Nanobody design against an OmpA-like domain from Devosia

The binder covered a set of strands, an adjoining helix and nearby loops on the OmpA-like domain-containing protein of Devosia sp. Root635. All structures and binding outcomes here were computed, not measured.

Target sequence: MSIAGQAQEFSAAQVANFFAGEVGKSRAICVGTDEECADKLAPTPFDMLVTFELNSDELTPEAVSNLTEIAKALADDRLADAKFLVEGHTDALGGDAYNDTLSQRRATRVADFLVANGIAADRLTSFGLGEKDPRTDDPFDPLNRRVEMKLNIQ

Starting nanobody (VHH): QVQLVESGGGLVQAGGSLRLSCAASGRTSSIFLMGWFRQAQGKEREFVATIIWYNGITYYTNSVKGRFTISRDDATNTVYLQMNSLKPEDTAIYYCAAAEPGKIIYPGDERSFDYWGQGTQVTVSS

A model of the two together, with the target as the first chain:
């Protein structure tokens, strides 16, 4: 049994290095069809390891710790011009409308936290995808319950 | 700024189909989300269907699921709404809308949308 509170740890430096790599990837020259290049240069999601109280958009203390490291990372000079997507996700348990709402609330809470911790609001685009974009082939897999951050290449 | 121009509305009998188009022009690189809202006479404007530009994920109001399909054409910055099995209750002015990134986006909430077309009338007769 996995203990829900023991998430993979990361530091601000690790997060900053990850996204600096994504910025480098986004600037790479790609030779190929539009589809081939879209696949090669697609942003890699970063799992923010954010947990919430049951049926709530209230952040747990572990989530606050993780988000604080992310906020420090996003202040890194290498990321000064970078913008990000904050995507909320659920598994397929529950109704589609309920999951859209829940994922939206959680993505909003994460974005609000980052803004309160010094990140310019216009650097973040946040939204809930509900169960519509599963990470695994099994839409009911608990691994689909996540909030992800990606570089916004737009 | 972004300009949105709808087309394809008209009069159709119940059970019929229509395809709406919305072409975006101007600073279209700033479009994150596009879609359709509608307003029946005497009612508040309501969400119909939206699509996120970068990943193609779609949202539909429940009353149109299975009957309406939203799609996009990246090359022409155009969204389409294919409306099948039309009902008199679908009669409304249909508005194209688009949202910029850099904020909290609620894909079914008109308050998230920055640009609006002038609307095209769809009338479904019984």
């Amino acid at each position: 049994m996995s203990i829900a509170g023991q998430a993979q740890e990361f530091s601000a430096a690790q997060v900053a290095n990850f996204f600096a790599g994504e910025v480098g990837k986004s600037r790479a020259i790609c030779v190929g069809t539009d589809e081939e290049c879209a696949d090669k240069l697609a942003p890699t999601p970063f799992d923010m390891l954010v947990t919430f109280e049951l049926n709530s958009d209230e952040l747990t203390p572990e989530a606050v710790s993780n988000l604080t490291e992310i906020a420090k990372a996003l202040a890194d000079d290498r990321l000064a011009d970078a913008k990000f997507l904050v995507e909320g996700h659920t598994d397929a348990l529950g109704g589609d409308a309920y999951n859209d709402t829940l994922s939206q609330r959680r993505a909003t809470r994460v974005a609000d936290f980052l803004v309160a911790n010094g990140i310019a609001a216009d650097r973040l685009t946040s939204f809930g995808l509900g169960e519509k974009d599963p990470r695994t082939d099994d839409p009911f897999d608990p691994l689909n319950r996540r909030v992800e951050m990606k570089l916004n290449i737009q | 700024q972004v300009q949105l121009v709808e087309s394809g509305g008209g009069l159709v009998q119940a059970g019929g189909s229509l395809r709406l188009s919305c072409a975006a022009s101007g600073r279209t690189s700033s479009i994150f989300l596009m879609g359709w809202f509608r307003q029946a006479q005497g009612k508040e404007r309501e969400f119909v269907a939206t699509i996120i530009w970068y990943n193609g994920i779609t949202y539909y109001t429940n009353s149109v699921k299975g009957r309406f399909t939203i799609s996009r054409d990246d090359a022409t910055n155009t969204v389409y709404l294919q409306m099948n099995s039309l009902k008199p209750e679908d009669t409304a002015i249909y508005y194209c809308a688009a949202a910029e990134p850099g904020k909290i986006i609620y894909p079914g909430d008109e308050r998230s949308f920055d640009y609006w077309g002038q609307g095209t009338q769809v009338t479904v007769s019984s």

Numbering is sequential along each chain, not by an antibody scheme. At the start, CDR1 and CDR2 gathered around the target's Phe127, while CDR3 followed its Leu124 to Ser126 strand and reached the helix. Each variant was compared with the parent sequence, the best design up to that point.

1. With Tyr54 swapped to Arg in CDR2, the binder was predicted to bind far worse. Tyrosine had rested against the target's Leu85 and Phe127 and hydrogen-bonded to its Glu87. The variant had no reliable pose, suggesting that a charge suited to Glu87 could not replace the ring.

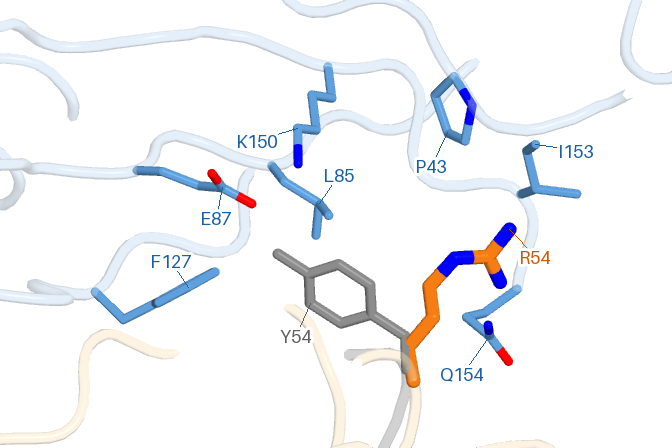
Tyr54 to Arg, overlaid on the parent's pose near target Leu85, Glu87 and Phe127, with the old side chain gray, the new one orange and target residues blue. Throughout, dashed lines are the polar contacts of just the one model drawn; some don't hold up in repeat predictions, and the text doesn't count them.

2. The effect of Ile57 to Ser in CDR2 and Gly102 to Lys in CDR3 was predicted to be much weaker binding. Ile57 had touched the target's Leu129, Lys132 and Asp133, and the Gly102 backbone had bonded to target Thr125. No dependable complex emerged. Lost hydrophobic contact was a plausible cause, but neither swap was tested alone.

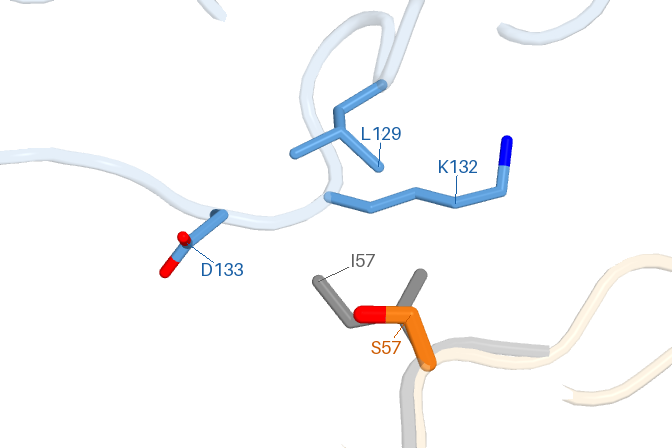
Ile57 to Ser, overlaid on the parent's pose near target Leu129, Lys132 and Asp133.

3. Ile104 to Val and Tyr106 to Phe, both in CDR3, raised predicted affinity. The new residues met the same partners on the target helix, Thr108 and Gln104 respectively, so the contacts did not explain the gain. Both swaps entered the parent sequence.

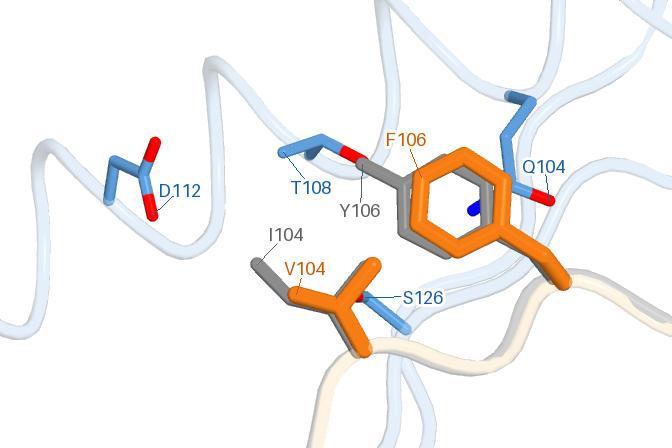
Ile104 to Val and Tyr106 to Phe, beside target Thr108 and Gln104.

4. When Tyr54 became Ser and Phe106 became Tyr, the binder was expected to bind far worse. Its placement became uncertain. Tyr106 had been compatible with the starting pose, so suspicion fell on Ser54, probably too short to cover the target's Leu85 and Phe127 or reach its Glu87.

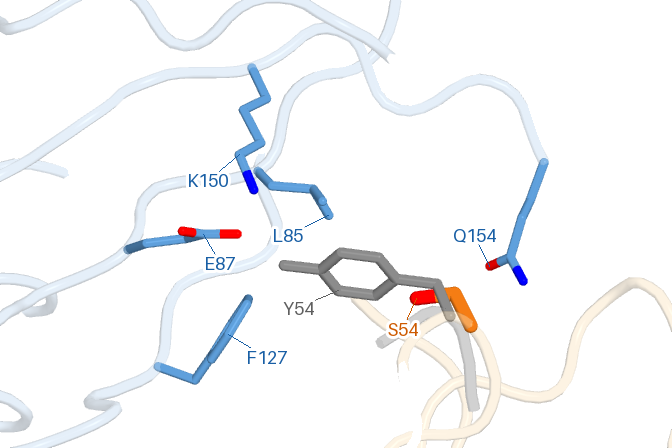
Tyr54 to Ser, overlaid on the parent's pose near target Leu85, Glu87 and Phe127.

5. Tyr59 to Arg in CDR2, with Gly102 to Leu, was predicted to weaken binding greatly. Tyr59 had bonded to the target's Gly128 backbone and leaned on its Lys132. Arginine might have repelled that lysine, or leucine crowded target Thr125, but without a credible pose the cause stayed open.

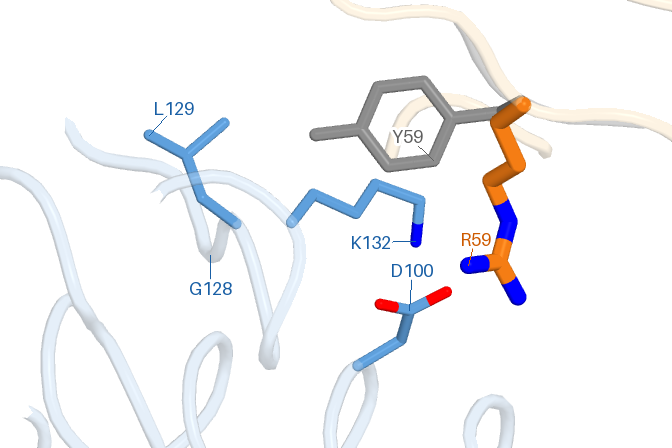
Tyr59 to Arg, overlaid on the parent's pose near target Gly128 and Lys132.

6. Tyr54 to Arg, now in the parent carrying Val104 and Phe106, lowered predicted affinity sharply. Again no pose could be trusted, reinforcing the inference that the target's Leu85 and Phe127 favored an aromatic partner here.

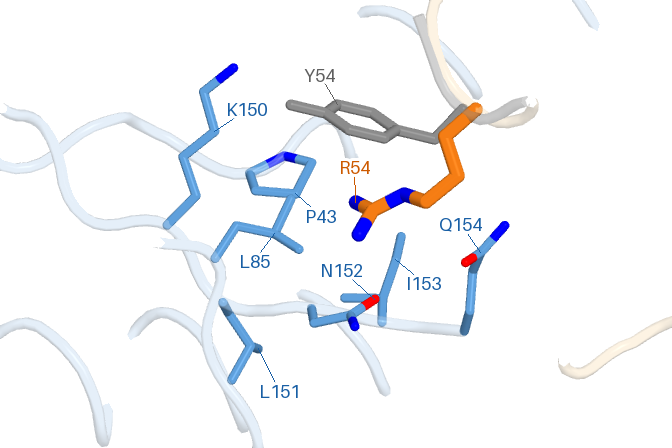
Tyr54 to Arg, overlaid on the parent's pose near target Leu85, Lys150 and Gln154.

7. With Phe32 changed to Ala in CDR1, modelled binding was far worse. The ring had lain against the target's Thr125 and Phe127. A methyl group presumably left that surface uncovered, and the binder found no convincing position.

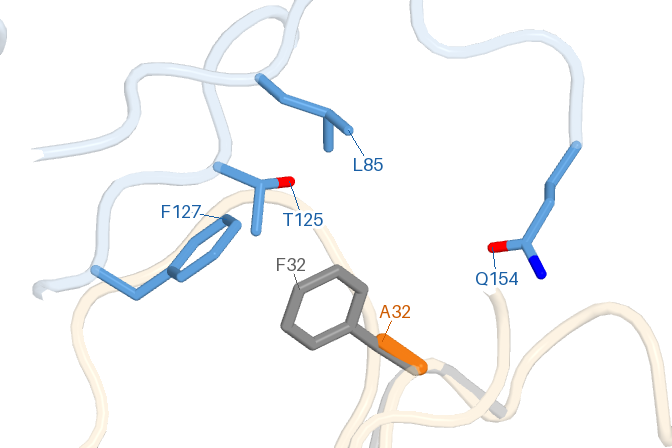
Phe32 to Ala, overlaid on the parent's pose near target Thr125 and Phe127.

8. The expected effect of Phe106 to Asp was neither stronger nor weaker binding. Aspartate still touched the target's Gln104, and the binder's Ile105 gained contact with target Thr125. Position 106 evidently did not need a ring, though the parent kept Phe.

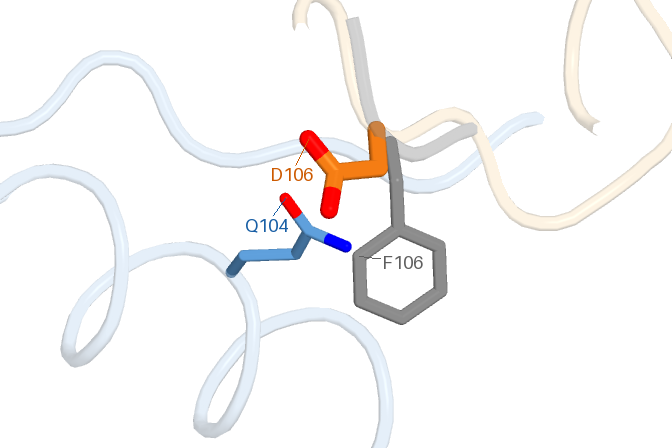
Phe106 to Asp, beside target Gln104.

9. Ile105 to Thr in CDR3 sent predicted affinity far down. The isoleucine backbone had bonded to the target's Gln104 and Ser126. Threonine could in principle do the same, yet no reliable pose remained, so the larger nonpolar side chain may have helped seat the loop.

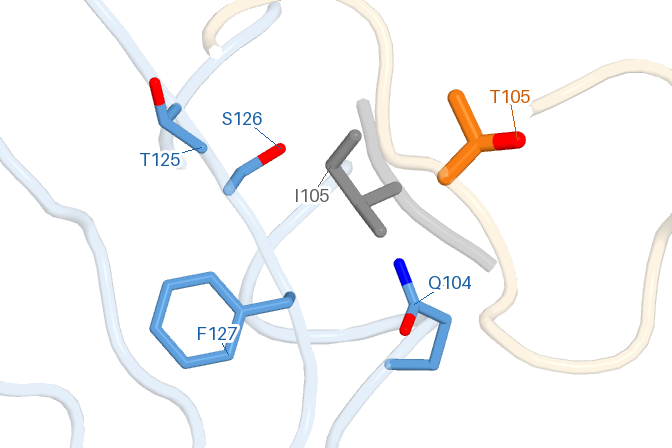
Ile105 to Thr, overlaid on the parent's pose near target Gln104, Ser126 and Phe127.

10. If Gly102 became Asn, the binder was predicted to bind worse. The backbone bond to the target's Thr125 survived, and asparagine added contacts with target Lys83 and Asp122. These brought no net benefit, and the contacts gave no clear reason for the decline.

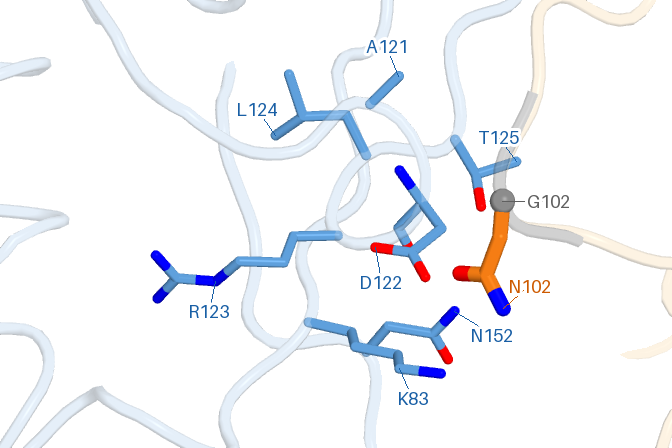
Gly102 to Asn, among target Lys83, Asp122 and Thr125.

11. Lys103 to Tyr in CDR3 was expected to strengthen binding. Lysine had made only backbone bonds, to the target's Leu124 and Ser126. Tyrosine kept the Ser126 pairing and nestled against target Ala111, Val115, Ala121 and Leu124. It also hydrogen-bonded to target Asp112 and the backbone of Ala111 and Asp112. A ring with a polar tip apparently suited this hydrophobic patch and its polar edge, and Tyr103 joined the parent sequence.

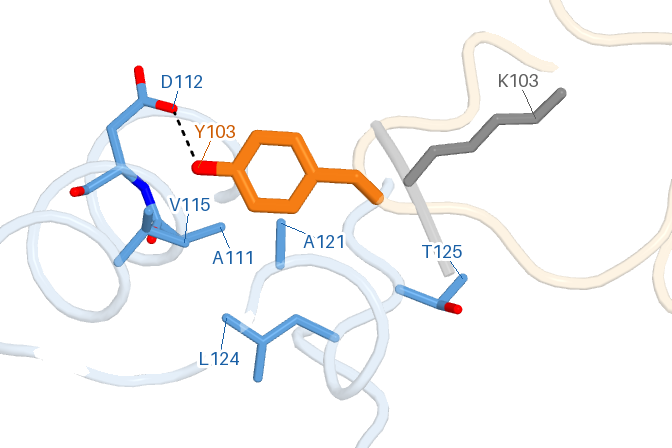
Lys103 to Tyr, among target Ala111, Asp112, Val115, Ala121 and Leu124.

12. Phe32 to Ala, Pro101 to Lys in CDR3 and Ile105 to Thr together cut predicted affinity steeply. The complex was left poorly defined. Ala32 and Thr105 had each done this alone, so little could be learned about removing the proline that sat against the target's Thr125.

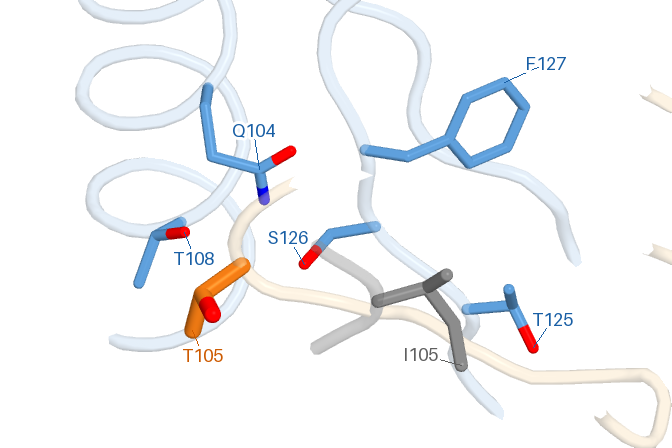
Ile105 to Thr, overlaid on the parent's pose near target Gln104, Ser126 and Phe127.

13. With Phe32 to Arg, Pro101 to Asn and Tyr103 to Arg, the binder was expected to bind far worse. No trustworthy pose was found. Three rings that had covered the target's Thr125, Phe127 and the Val115 patch gave way to polar side chains at once, and their shares in the loss could not be separated.

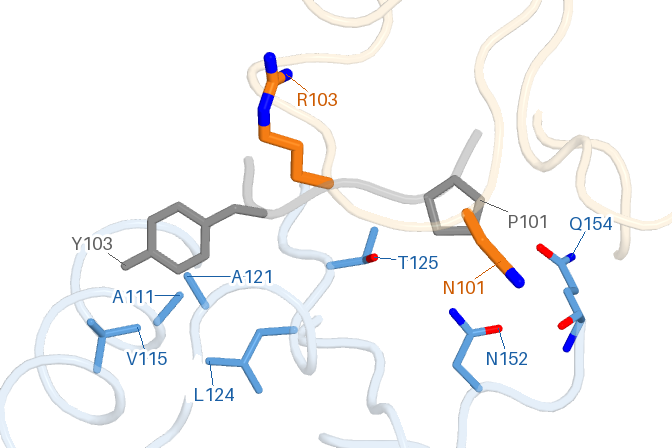
Tyr103 to Arg and Pro101 to Asn, overlaid on the parent's pose near target Val115, Leu124 and Thr125.

14. The effect of Phe32 to Tyr, Asn55 to Arg in CDR2 and Phe106 to Tyr was computed to be much weaker binding. Residue 55, previously just grazing the target, formed salt bridges with its Glu87 and Asp133 but approached its positive Lys150. Tyr32 lost target Thr125, the binder's Tyr54 lost target Phe127, and Tyr106 stayed on target Gln104. Poorer packing and charge repulsion may have outweighed the bridges.

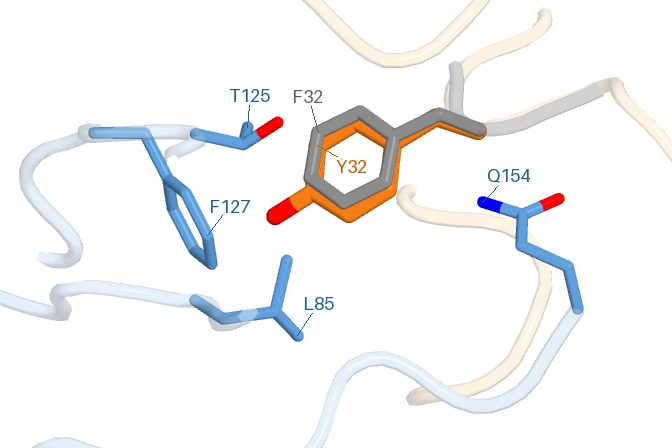
Phe32 to Tyr, near target Leu85, Thr125 and Phe127.

15. Ile31 to Arg in CDR1, Gly102 to Asn and Phe106 to Arg together increased predicted affinity. Ile31 had only brushed the target's Gln154, and Arg31 made no lasting contact. Asn102 and Arg106 kept their target partners, Thr125 and Gln104. The binder's Phe32 gained target Leu85, while its Ile105 gained target Phe127 and lost the bond to Gln104. Better hydrophobic packing may have helped, but no single swap could be credited, and Asn102 alone had been unfavorable in an earlier parent. All three were carried forward.

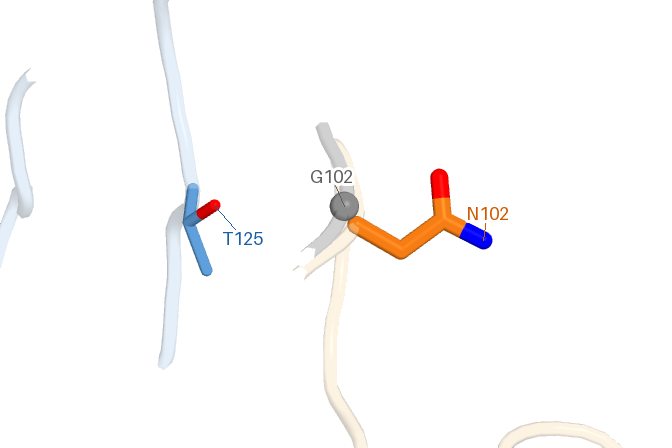
Gly102 to Asn, beside target Thr125.

16. When Phe32 became Tyr and Ile57 became Phe, modelled binding was far worse. Phe32 had spanned the target's Leu85, Thr125 and Phe127, and Ile57 had met its Leu129 and Lys132. The variant lacked a dependable pose. Either enlargement might have been too much, and Tyr32 was never tested alone.

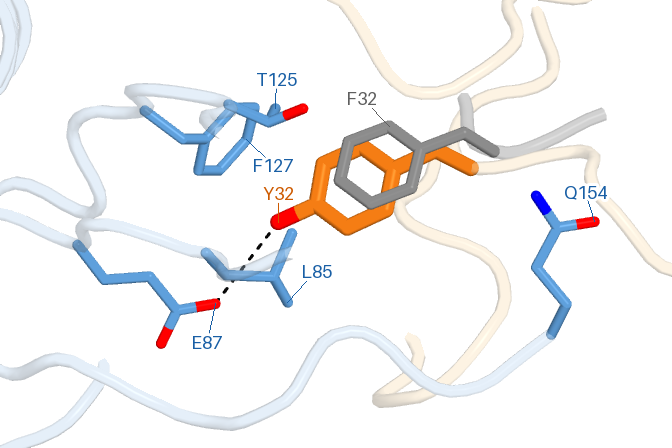
Phe32 to Tyr, near target Leu85, Thr125 and Phe127.

17. Ser29 to Gln in CDR1, with Tyr103 to Lys, was predicted to weaken binding. Residue 29 remained in marginal contact with the target's Gln154. Lys103 bonded to the target backbone at Leu124 and Ser126 but gave up the tyrosine's side-chain contacts, probably the main cost given variant 11. The binder's Ile105 also lost target Phe127, while its Asn102 gained target Asp122.

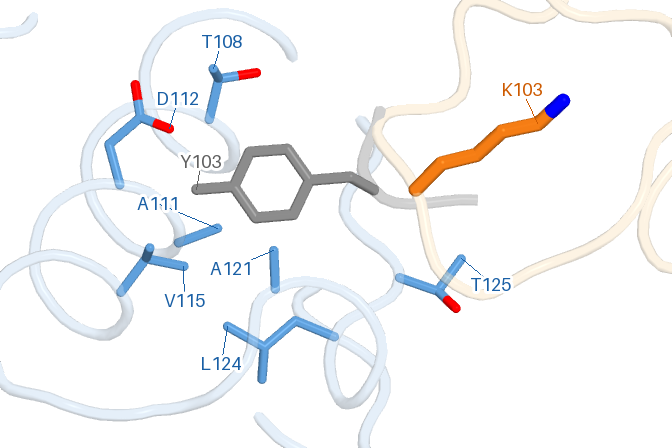
Tyr103 to Lys, near target Ala111, Asp112, Val115 and Leu124.

18. Ile105 to Trp brought a large fall in predicted affinity. Tryptophan still touched the target's Phe127 but lost the backbone bond to its Ser126, and the binder's Phe32 lost target Thr125. The bulky ring probably pushed CDR3 away from the strand.

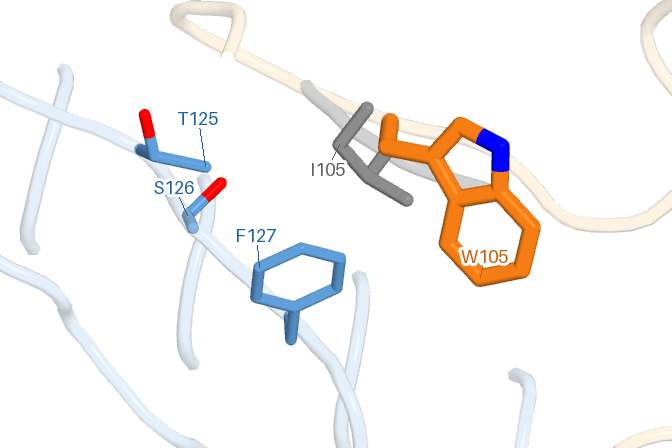
Ile105 to Trp, beside target Thr125, Ser126 and Phe127.

The best design was variant 15, carrying Arg31, Asn102, Tyr103, Val104 and Arg106. It was predicted to bind far better than the starting nanobody, with a confidently modelled interface.

Final sequence: QVQLVESGGGLVQAGGSLRLSCAASGRTSSRFLMGWFRQAQGKEREFVATIIWYNGITYYTNSVKGRFTISRDDATNTVYLQMNSLKPEDTAIYYCAAAEPNYVIRPGDERSFDYWGQGTQVTVSS

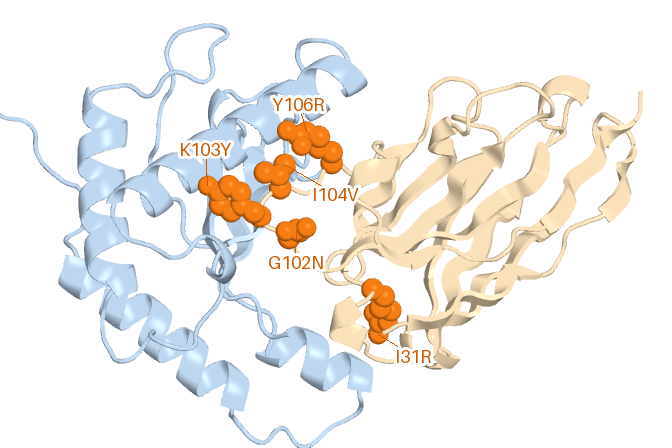
The final complex, with the target pale blue, the binder pale orange and side chains that differ from the start as orange spheres.

The predictions favored covering the target's Leu85, Thr125 and Phe127 with the binder's Phe32 and Tyr54, the latter also bonding to target Glu87. In CDR3 they favored backbone pairing with target Thr125 and Ser126, tyrosine at 103 to fill the patch around target Val115, and a medium-sized hydrophobe, isoleucine, at 105. Binder position 106 tolerated aromatic and charged residues, and valine sufficed at 104.

The binder's Ile52, Ile57, Tyr59 and Pro101, and the salt bridge from its Lys65 to target Asp96, also remained in the interface, though none was tested alone. The predictions argued against shrinking or charging the rings at 32 and 54, putting threonine or tryptophan at 105, and adding salt bridges at the expense of packing on target Phe127.